Designing a nanobody against a cyanobacterial response regulator

A tryptophan on one of the target's helices is the most distinctive residue of this site. The target is a response regulator from Cyanophyceae, possibly a single domain of it, and the site is mostly helical, with an adjoining strand. All structures and binding changes here are computer predictions, not measurements.

Target: MITVLVIEDNLDFQKVLVTWLYLENFFVLTAENGAVGLQMIRTEQPDMVLCDLHMPILNGMSLLKLIRQEPKIASTFFFIMTAGCEDAAYQEAQRYRVDGWIDKSRIWERIPEIIAGRFR

Starting nanobody: EVQLVESGGGLVQAGGSLRLFCAASGFTIGDALNAWLRQAPGKRREWVALISDSGSTFYADSVKDRFTISRDNAKNTVSLQMNSLKPEDTAIYFCARAFDDRRILWGQGTQVTVSS

Backbone model:
Amino acid sequence: MITVLVIEDNLDFQKVLVTWLYLENFFVLTAENGAVGLQMIRTEQPDMVLCDLHMPILNGMSLLKLIRQEPKIASTFFFIMTAGCEDAAYQEAQRYRVDGWIDKSRIWERIPEIIAGRFR
Amino acid sequence: EVQLVESGGGLVQAGGSLRLFCAASGFTIGDALNAWLRQAPGKRREWVALISDSGSTFYADSVKDRFTISRDNAKNTVSLQMNSLKPEDTAIYFCARAFDDRRILWGQGTQVTVSS
């Protein structure tokens, strides 16, 4: 069973995404900010992380940089979700080897494609 | 005991329309997320539409712009308006409610058959 960690500070969208993932037969963990997300990545080592770009406390870009610097979790399968066009942030995320960049409006088609390509 | 009961299924010609209803008893439909899923013979059950407790709606790509999920809190129902129906929409349609503890309450399903 594939475990997905959702890191999202908008609790209404988090609930929708978690419910959708559960209906698609994924095991789902949740965090409402990057600091909680980091601790869960360390302890739970999820198969996939879906992380919002803009969050208080520890944002998605900062979280990506931190995990890539920590050897035990550096290879975490990590995706950034965004609501808009953020060319500069996208370029920086690529430098830190982000596994993907997902427009939130396309998440319902993108996640199944990603899972099929990685986990079969 | 809580229940979800679907109705409104039937036989319809391709290009036609049908409206499904999901009635809740033993709880208030608007307090949680509700979904429609469908299962065609020999296939996995697939998600169709979702309405959140705040009223936001979300759709699978295969039904986007053809199906509309809505909620009527006065009647304690969720409905699915299905327009421009295709033979590939033939399936048993299920209403589902997601609880906060991630348990899913399922209805028994209603058959929709779209003939060419």
């Amino acid at each position: 069973m594939i475990t997905v960690l959702v890191i999202e500070d908008n609790l209404d969208f988090q609930k929708v995404l978690v419910t959708w993932l559960y209906l698609e037969n994924f095991f789902v963990l949740t965090a409402e900010n990057g600091a909680v997300g980091l601790q869960m990545i360390r302890t739970e080592q999820p198969d996939m992380v879906l992380c919002d770009l803009h969050m208080p406390i520890l944002n998605g870009m900062s979280l990506l940089k931190l995990i890539r610097q920590e050897p035990k979790i550096a290879s975490t399968f990590f995706f950034i979700m965004t609501a808009g066009c953020e060319d500069a942030a996208y370029q920086e995320a690529q430098r830190y080897r982000v596994d993907g960049w997902i427009d939130k409006s396309r998440i319902w088609e993108r996640i199944p494609e990603i899972i099929a390509g990685r986990f079969r | 005991e809580v229940q979800l009961v679907e109705s409104g299924g039937g036989l319809v010609q391709a290009g036609g329309s049908l409206r499904l209803f999901c009635a809740a008893s033993g709880f208030t439909i608007g307090d949680a997320l509700n979904a429609w899923l469908r299962q065609a013979p020999g296939k996995r059950r697939e998600w169709v539409a979702l309405i959140s407790d705040s009223g936001s709606t979300f759709y699978a790509d295969s039904v986007k712009d053809r199906f509309t999920i809505s909620r009527d809190n006065a009647k304690n129902t969720v409905s699915l308006q299905m327009n421009s129906l295709k033979p590939e929409d033939t399936a048993i349609y299920f209403c589902a409610r997601a609880f906060d503890d991630r348990r899913i309450l399922w209805g028994q399903g209603t058959q929709v058959t779209v003939s060419s």

Numbering is sequential along each chain, with no antibody scheme. Each design adds substitutions to the template, the best nanobody so far, and is compared with it. The binding loops are CDR1, CDR2 and CDR3.

1. In the binder's CDR2, Leu50 rests on target Val16 and Thr19, while Asp53 forms a salt bridge with target Lys15 but lies near the like-charged target Asp12. Should we worry about L50W with D53Y? Result: Yes, binding is predicted to worsen greatly. No reliable pose emerges. Two large rings may crowd the helix, and the salt bridge is no longer possible.

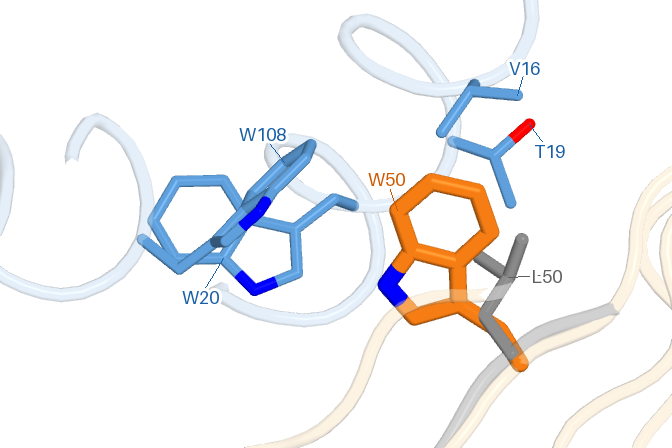
L50W overlaid on the template's pose near target Val16, Thr19, Trp20 and Trp108, with the old side chain gray, the new one orange and target residues blue. Throughout, dashed lines are the polar contacts of just the one model drawn; some don't hold up in repeat predictions, and the text doesn't count them.

2. Binder Ala35 in CDR1 grazes target Leu23, and binder Arg102 in CDR3 hydrogen-bonds to the backbone of target Val28. Does predicted binding go up, go down or stay flat with A35W and R102M? Result: Down, steeply. The complex cannot be placed with confidence. Tryptophan may not fit an alanine's space, and methionine cannot replace arginine's hydrogen bond.

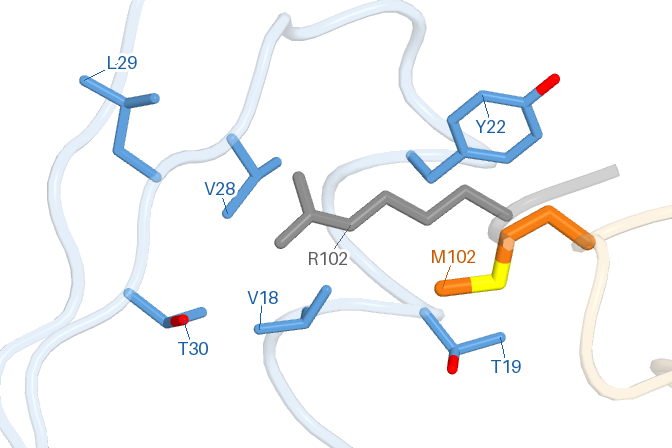
R102M beside target Tyr22, Val28 and Thr30.

3. Binder Ser52 in CDR2 only brushes target Val16, and binder Arg102 reaches the target's Val28 backbone. Is S52Y with R102L predicted to be beneficial, detrimental or neutral? Result: Strongly detrimental. The binding mode becomes uncertain. Crowding at 52 or the loss of a polar side chain at 102 could be responsible.

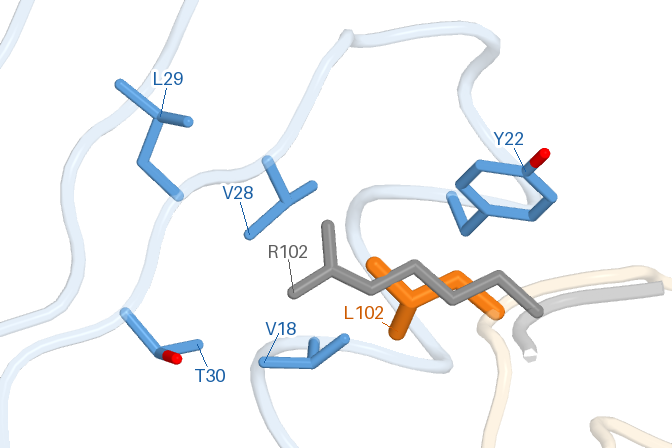
R102L with target Tyr22, Val28 and Thr30.

4. Would R102H alone, replacing the binder's hydrogen-bond donor to target Val28, make predicted binding better or worse? Result: Neither, and the template stays. His102 lies against target Tyr22, which binder Ile104 stops touching. The arginine's bond appears dispensable, at least when a ring supplies other contact, so its loss alone may not explain designs 2 and 3.

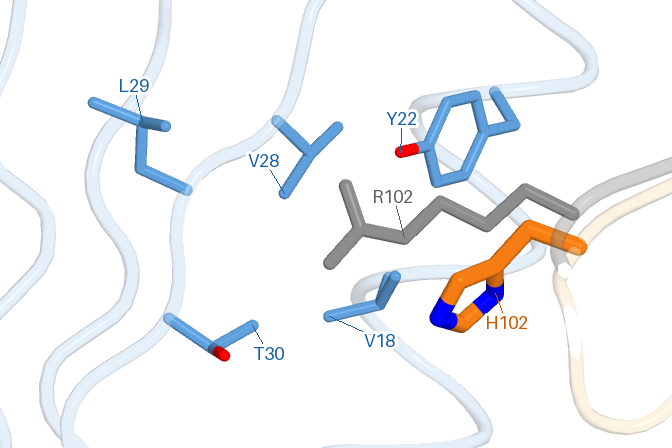
R102H near target Val18, Tyr22 and Val28.

5. Binder Gly30 in CDR1 has no lasting contact with the target. Is G30S cause for concern? Result: No, it seems to leave predicted binding alone, and it is not kept. Ser30 also stays clear of the target, which probably explains the indifference. Binder Arg102 picks up packing on target Tyr22 without evident benefit.

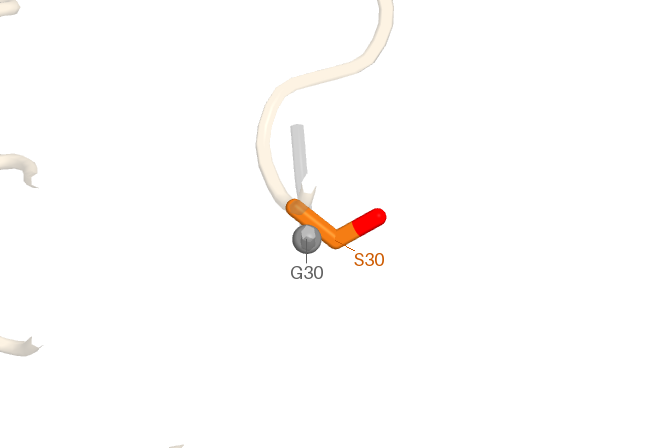
G30S, with no target residue close enough to draw.

6. Binder Asp53 pairs with target Lys15, and binder Ile104 in CDR3 leans on target Tyr22 and Leu23. Up, down or flat: what is predicted for D53S with I104L? Result: Far down. No dependable pose is found. Serine gives up the salt bridge and leucine branches differently from isoleucine, but their effects cannot be separated.

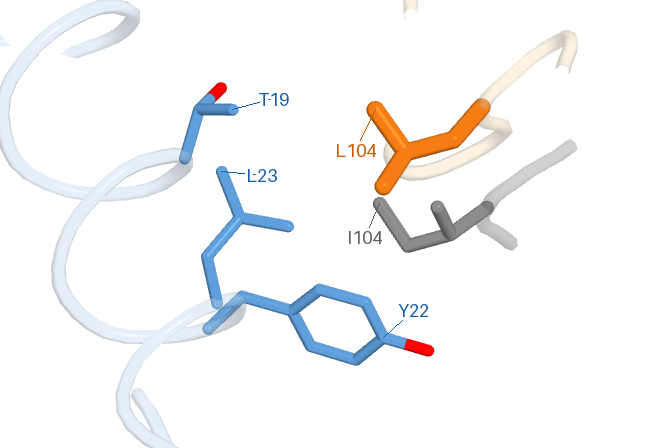
I104L beside target Thr19, Tyr22 and Leu23.

7. Binder Leu50 covers target Val16 and Thr19, and nearby Ser52 skims the same valine. Which label fits the prediction for L50I with S52M: beneficial, detrimental or neutral? Result: Detrimental, by a wide margin. The nanobody has no clear placement. A branch nearer the backbone at 50, or a longer side chain at 52, may keep CDR2 from seating on the helix.

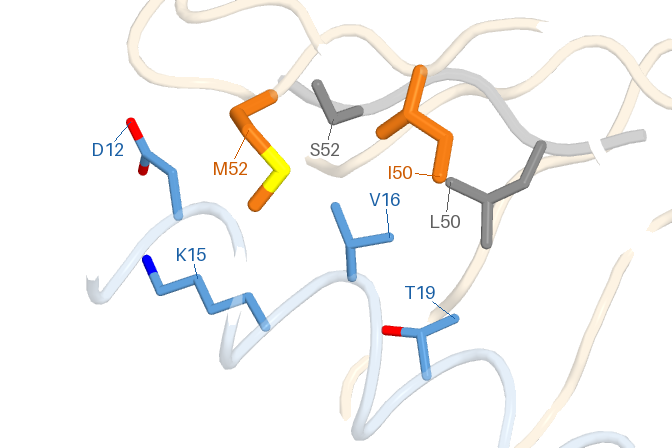
L50I and S52M facing target Asp12, Lys15, Val16 and Thr19.

8. Binder Ala32 in CDR1 makes no steady contact, while binder Phe58 in CDR2 sits against target Val16 and Trp108. Would A32G with F58Y bind better or worse in the prediction? Result: Better, and this becomes the template. Tyr58 keeps both partners and adds target Phe13, while Gly32 stays off the target. Binder Arg102 now packs against and hydrogen-bonds to target Tyr22, which binder Ile104 leaves. Wider aromatic packing is a plausible cause, though glycine may help by reshaping CDR1.

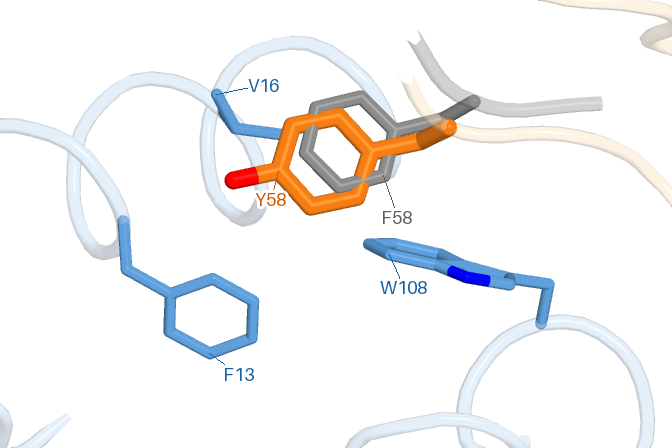
F58Y among target Phe13, Val16 and Trp108.

9. Binder Ser52 lightly meets target Val16, and binder Ile104 now rests only on target Leu23. Should S52R with I104L worry us? Result: Yes, predicted binding falls sharply. There is no trustworthy pose. Arginine may be too long for this spot, but I104L also appeared in design 6 and remains a suspect.

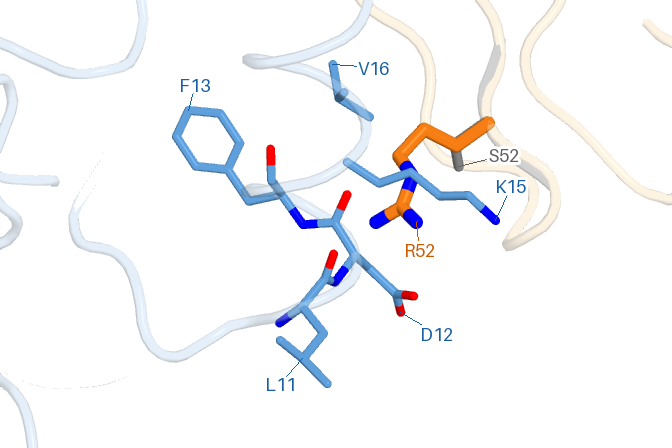
S52R overlaid on the template's pose near target Asp12, Lys15 and Val16.

10. Binder Ser54 in CDR2 is at the fringe of target Asp12, and binder Tyr58 contacts target Phe13, Val16 and Trp108. Do S54L and Y58R send predicted binding up or down, or leave it flat? Result: Down, a long way. The pose is unresolved. The pair puts a greasy group beside an acid and a charge on a hydrophobic patch, either of which could be costly.

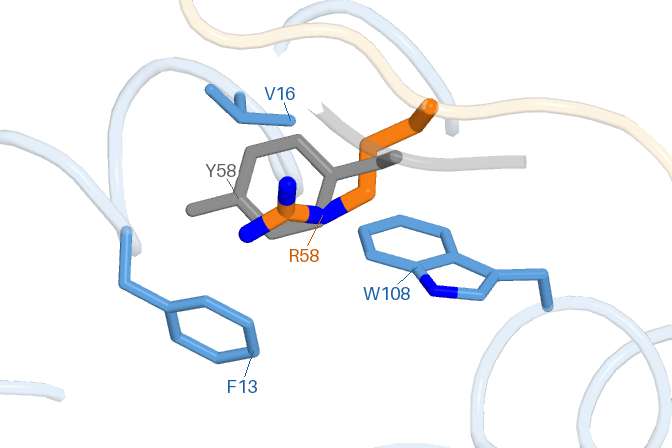
Y58R with target Phe13, Val16 and Trp108.

11. Binder Leu33 in CDR1 lies across target Lys15, Val16 and Thr19. Is L33F expected to be beneficial, detrimental or neutral? Result: Neutral, so the template is unchanged. Phe33 touches the same residues, but binder Leu50 loses target Val16 and binder Ala98 loses target Thr19. The ring may simply take surface from its neighbors.

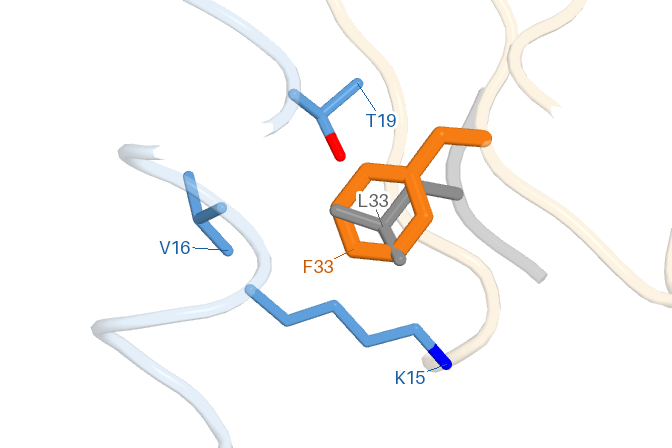
L33F against target Lys15, Val16 and Thr19.

12. Binder Tyr58 occupies the target patch around Trp108, and binder Ile104 meets target Leu23. Would Y58L with I104G make predicted binding better or worse? Result: Much worse. No convincing complex forms in the prediction. Removing a ring at one position and the whole side chain at another probably strips away too much packing.

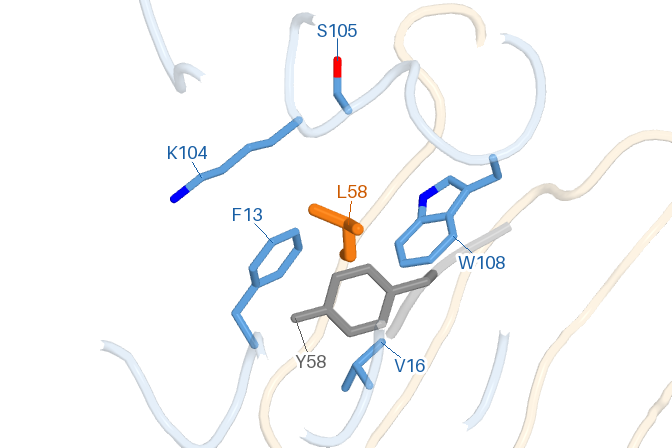
Y58L near target Phe13, Val16 and Trp108.

13. Binder Leu33 still contacts target Lys15, Val16 and Thr19. Should we fear that L33P will damage binding? Result: No, it is predicted to enhance it, and the design becomes the template. Pro33 keeps target Lys15 and Thr19. Binder Ser52 gains a hydrogen bond to target Asp12, binder Leu50 trades target Val16 for Trp20, and binder Ala98 reaches target Tyr22, although binder Arg102 loses its hydrogen bond to that tyrosine. Compact, rigid proline may let the neighboring loops settle better than leucine or phenylalanine does.

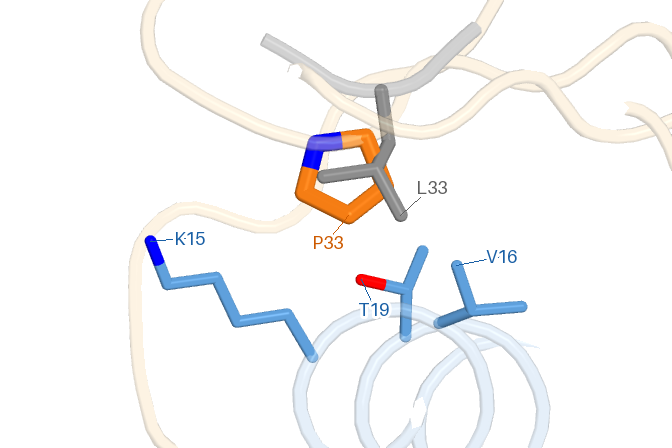
L33P beside target Lys15, Val16 and Thr19.

14. Binder Leu50 now lies on target Thr19 and Trp20, and binder Ser52 hydrogen-bonds to target Asp12. Is predicted binding up, down or flat with L50I and S52D? Result: Down, heavily. The placement is again unreliable. Aspartate would face another acid and probably be repelled, though L50I, shared with design 7, may contribute.

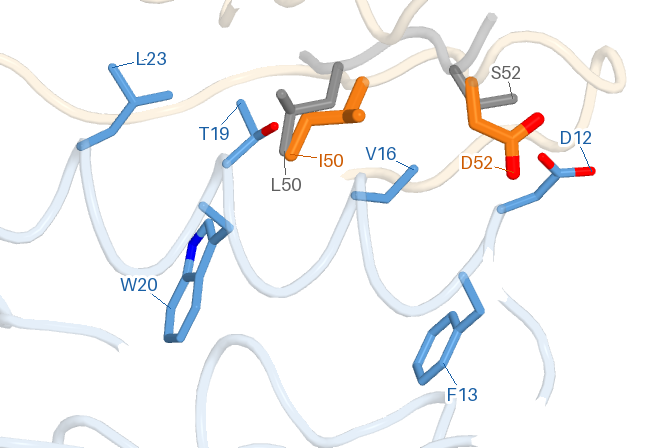
L50I and S52D with target Asp12, Val16, Thr19 and Trp20.

15. Binder Asp53 sits between attraction to target Lys15 and repulsion from target Asp12, while binder Ala98 in CDR3 touches target Tyr22. Choose a predicted label for D53A with A98L: beneficial, detrimental or neutral. Result: Beneficial, and both substitutions join the template. The Ala53 backbone hydrogen-bonds to target Asp12, and Leu98 spans target Val18, Thr19 and Tyr22. Binder Asp100 takes over the salt bridge to target Lys15, binder Arg102 bonds to the target's Val28 backbone, and binder Pro33 loses target Thr19. Relieved repulsion and fuller packing may both help.

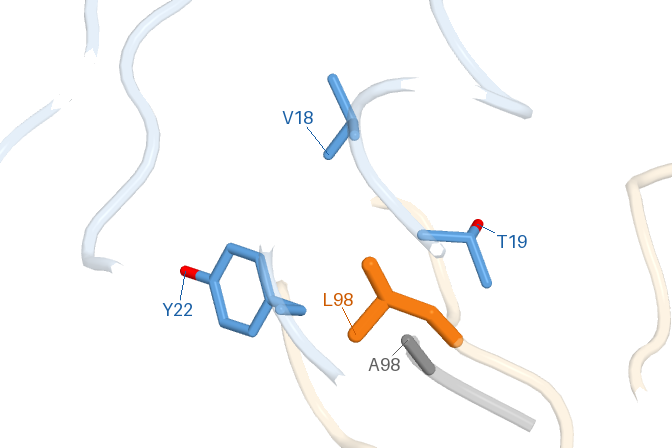
A98L against target Val18, Thr19 and Tyr22.

16. Binder Ser52 bonds to target Asp12, and binder Leu98 fills the space by target Val18, Thr19 and Tyr22. Would S52L with L98G be predicted to bind better or worse? Result: Far worse. No firm pose remains. Leucine cannot offer serine's hydroxyl, and glycine presumably leaves a gap against the helix.

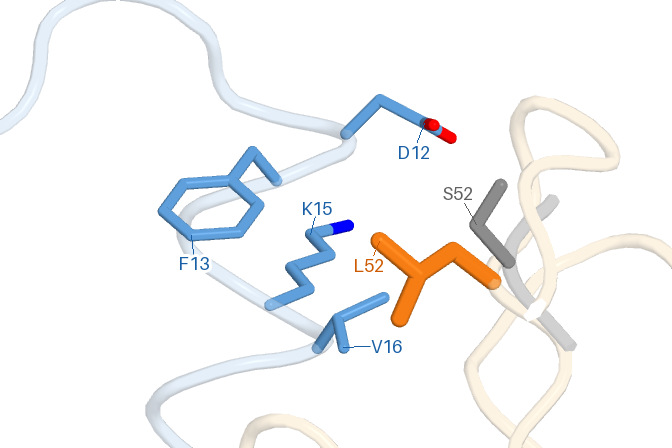
S52L overlaid on the template's pose near target Asp12, Phe13, Lys15 and Val16.

17. Binder Leu98 covers target Val18, Thr19 and Tyr22, with binder Ile104 on target Leu23. Is there reason to worry about L98Q with I104V? Result: Yes, a large drop in binding is predicted. Gln98 retains only target Tyr22, and Val104 shifts from Leu23 to that same tyrosine. Binder Pro33 regains target Thr19, but binder Asp100 loses its salt bridge and Arg102 both its contacts. Poorer hydrophobic packing seems to loosen CDR3 as a whole.

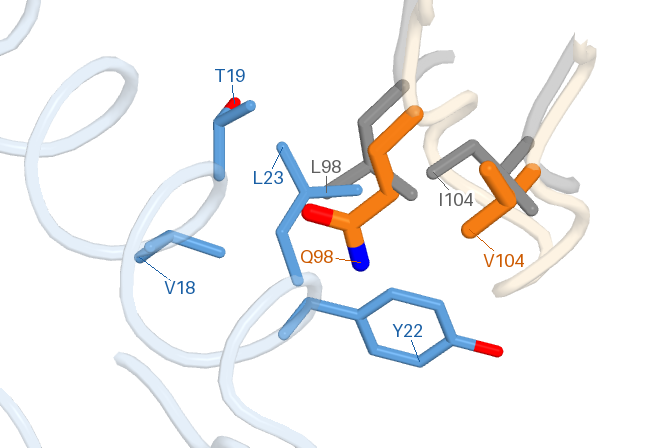
L98Q and I104V near target Val18, Thr19, Tyr22 and Leu23.

18. Binder Ala53 and Ser54 both hydrogen-bond to target Asp12 through their backbones, and Ser54 adds a side-chain bond. Up, down or flat for predicted binding with A53R and S54Y? Result: Down, severely. The nanobody cannot be positioned reliably. Although arginine could in principle pair with the acid, two bulky side chains probably disrupt the loop's close approach.

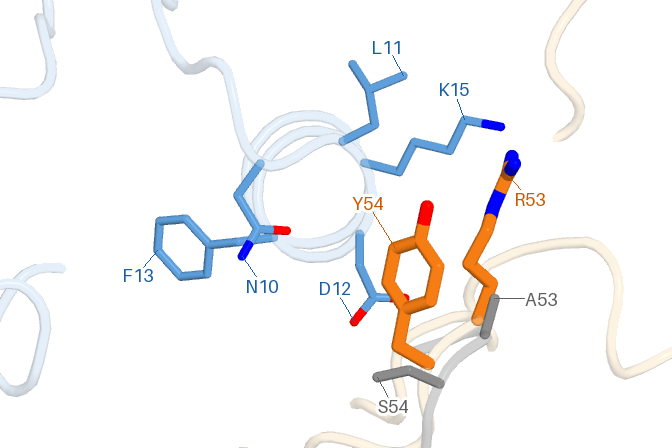
A53R and S54Y overlaid on the template's pose near target Asn10, Asp12 and Lys15.

19. Binder Leu98 rests on target Val18, Thr19 and Tyr22, and binder Asp100 pairs with target Lys15. Is the predicted effect of L98S with D100A beneficial, detrimental or neutral? Result: Detrimental, though less so than the other losses. Ser98 touches and hydrogen-bonds to target Thr19 alone, and Ala100 has no steady partner. The new bond apparently cannot repay the lost packing and salt bridge.

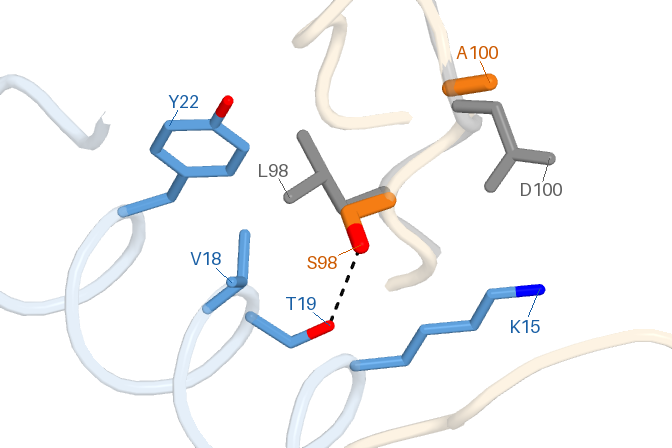
L98S and D100A with target Lys15, Val18, Thr19 and Tyr22.

The best overall is design 15, carrying A32G, L33P, D53A, F58Y and A98L. It is predicted to bind far better than the starting nanobody, with a confidently modelled interface.

Final nanobody: EVQLVESGGGLVQAGGSLRLFCAASGFTIGDGPNAWLRQAPGKRREWVALISASGSTYYADSVKDRFTISRDNAKNTVSLQMNSLKPEDTAIYFCARLFDDRRILWGQGTQVTVSS

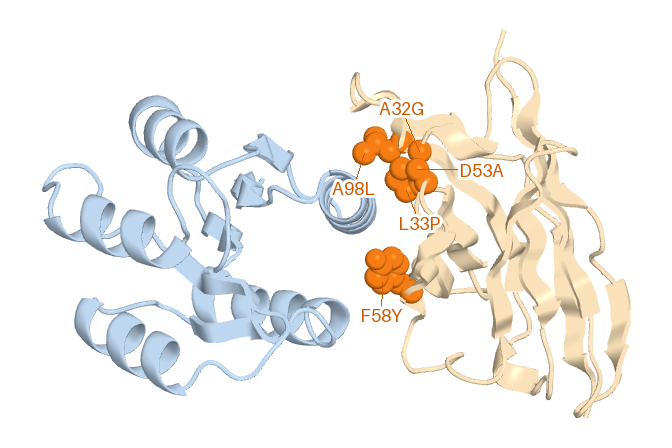
The final complex, with the target pale blue, the binder pale orange and side chains that differ from the start as orange spheres.

What does this target want? The predictions favor hydrophobic side chains of suitable shape along its helices. These are binder Tyr58 against target Phe13, Val16 and Trp108, binder Leu50 against target Thr19 and Trp20, binder Leu98 across target Val18, Thr19 and Tyr22, and binder Ile104 on target Leu23. The nanobody's framework completes this surface, with Trp47 on target Trp20 and Trp108, and Leu37 and Trp106 on target Leu23, though none of these is varied.

Around target Asp12, the predictions favor small, uncharged residues at binder positions 52 to 54, leaving hydroxyls and backbone free to donate hydrogen bonds. They favor proline at binder position 33 and an acid at 100 to meet target Lys15. Binder position 102 accepts arginine or histidine beside target Tyr22.

They disfavor bulk or negative charge close to target Asp12, loss of the binder's aromatic ring at 58, small or polar replacements for its Leu98, and even conservative changes at its positions 50 and 104. Only the advice on 33 and 102 rests on single substitutions; the rest is inferred from pairs and is less certain.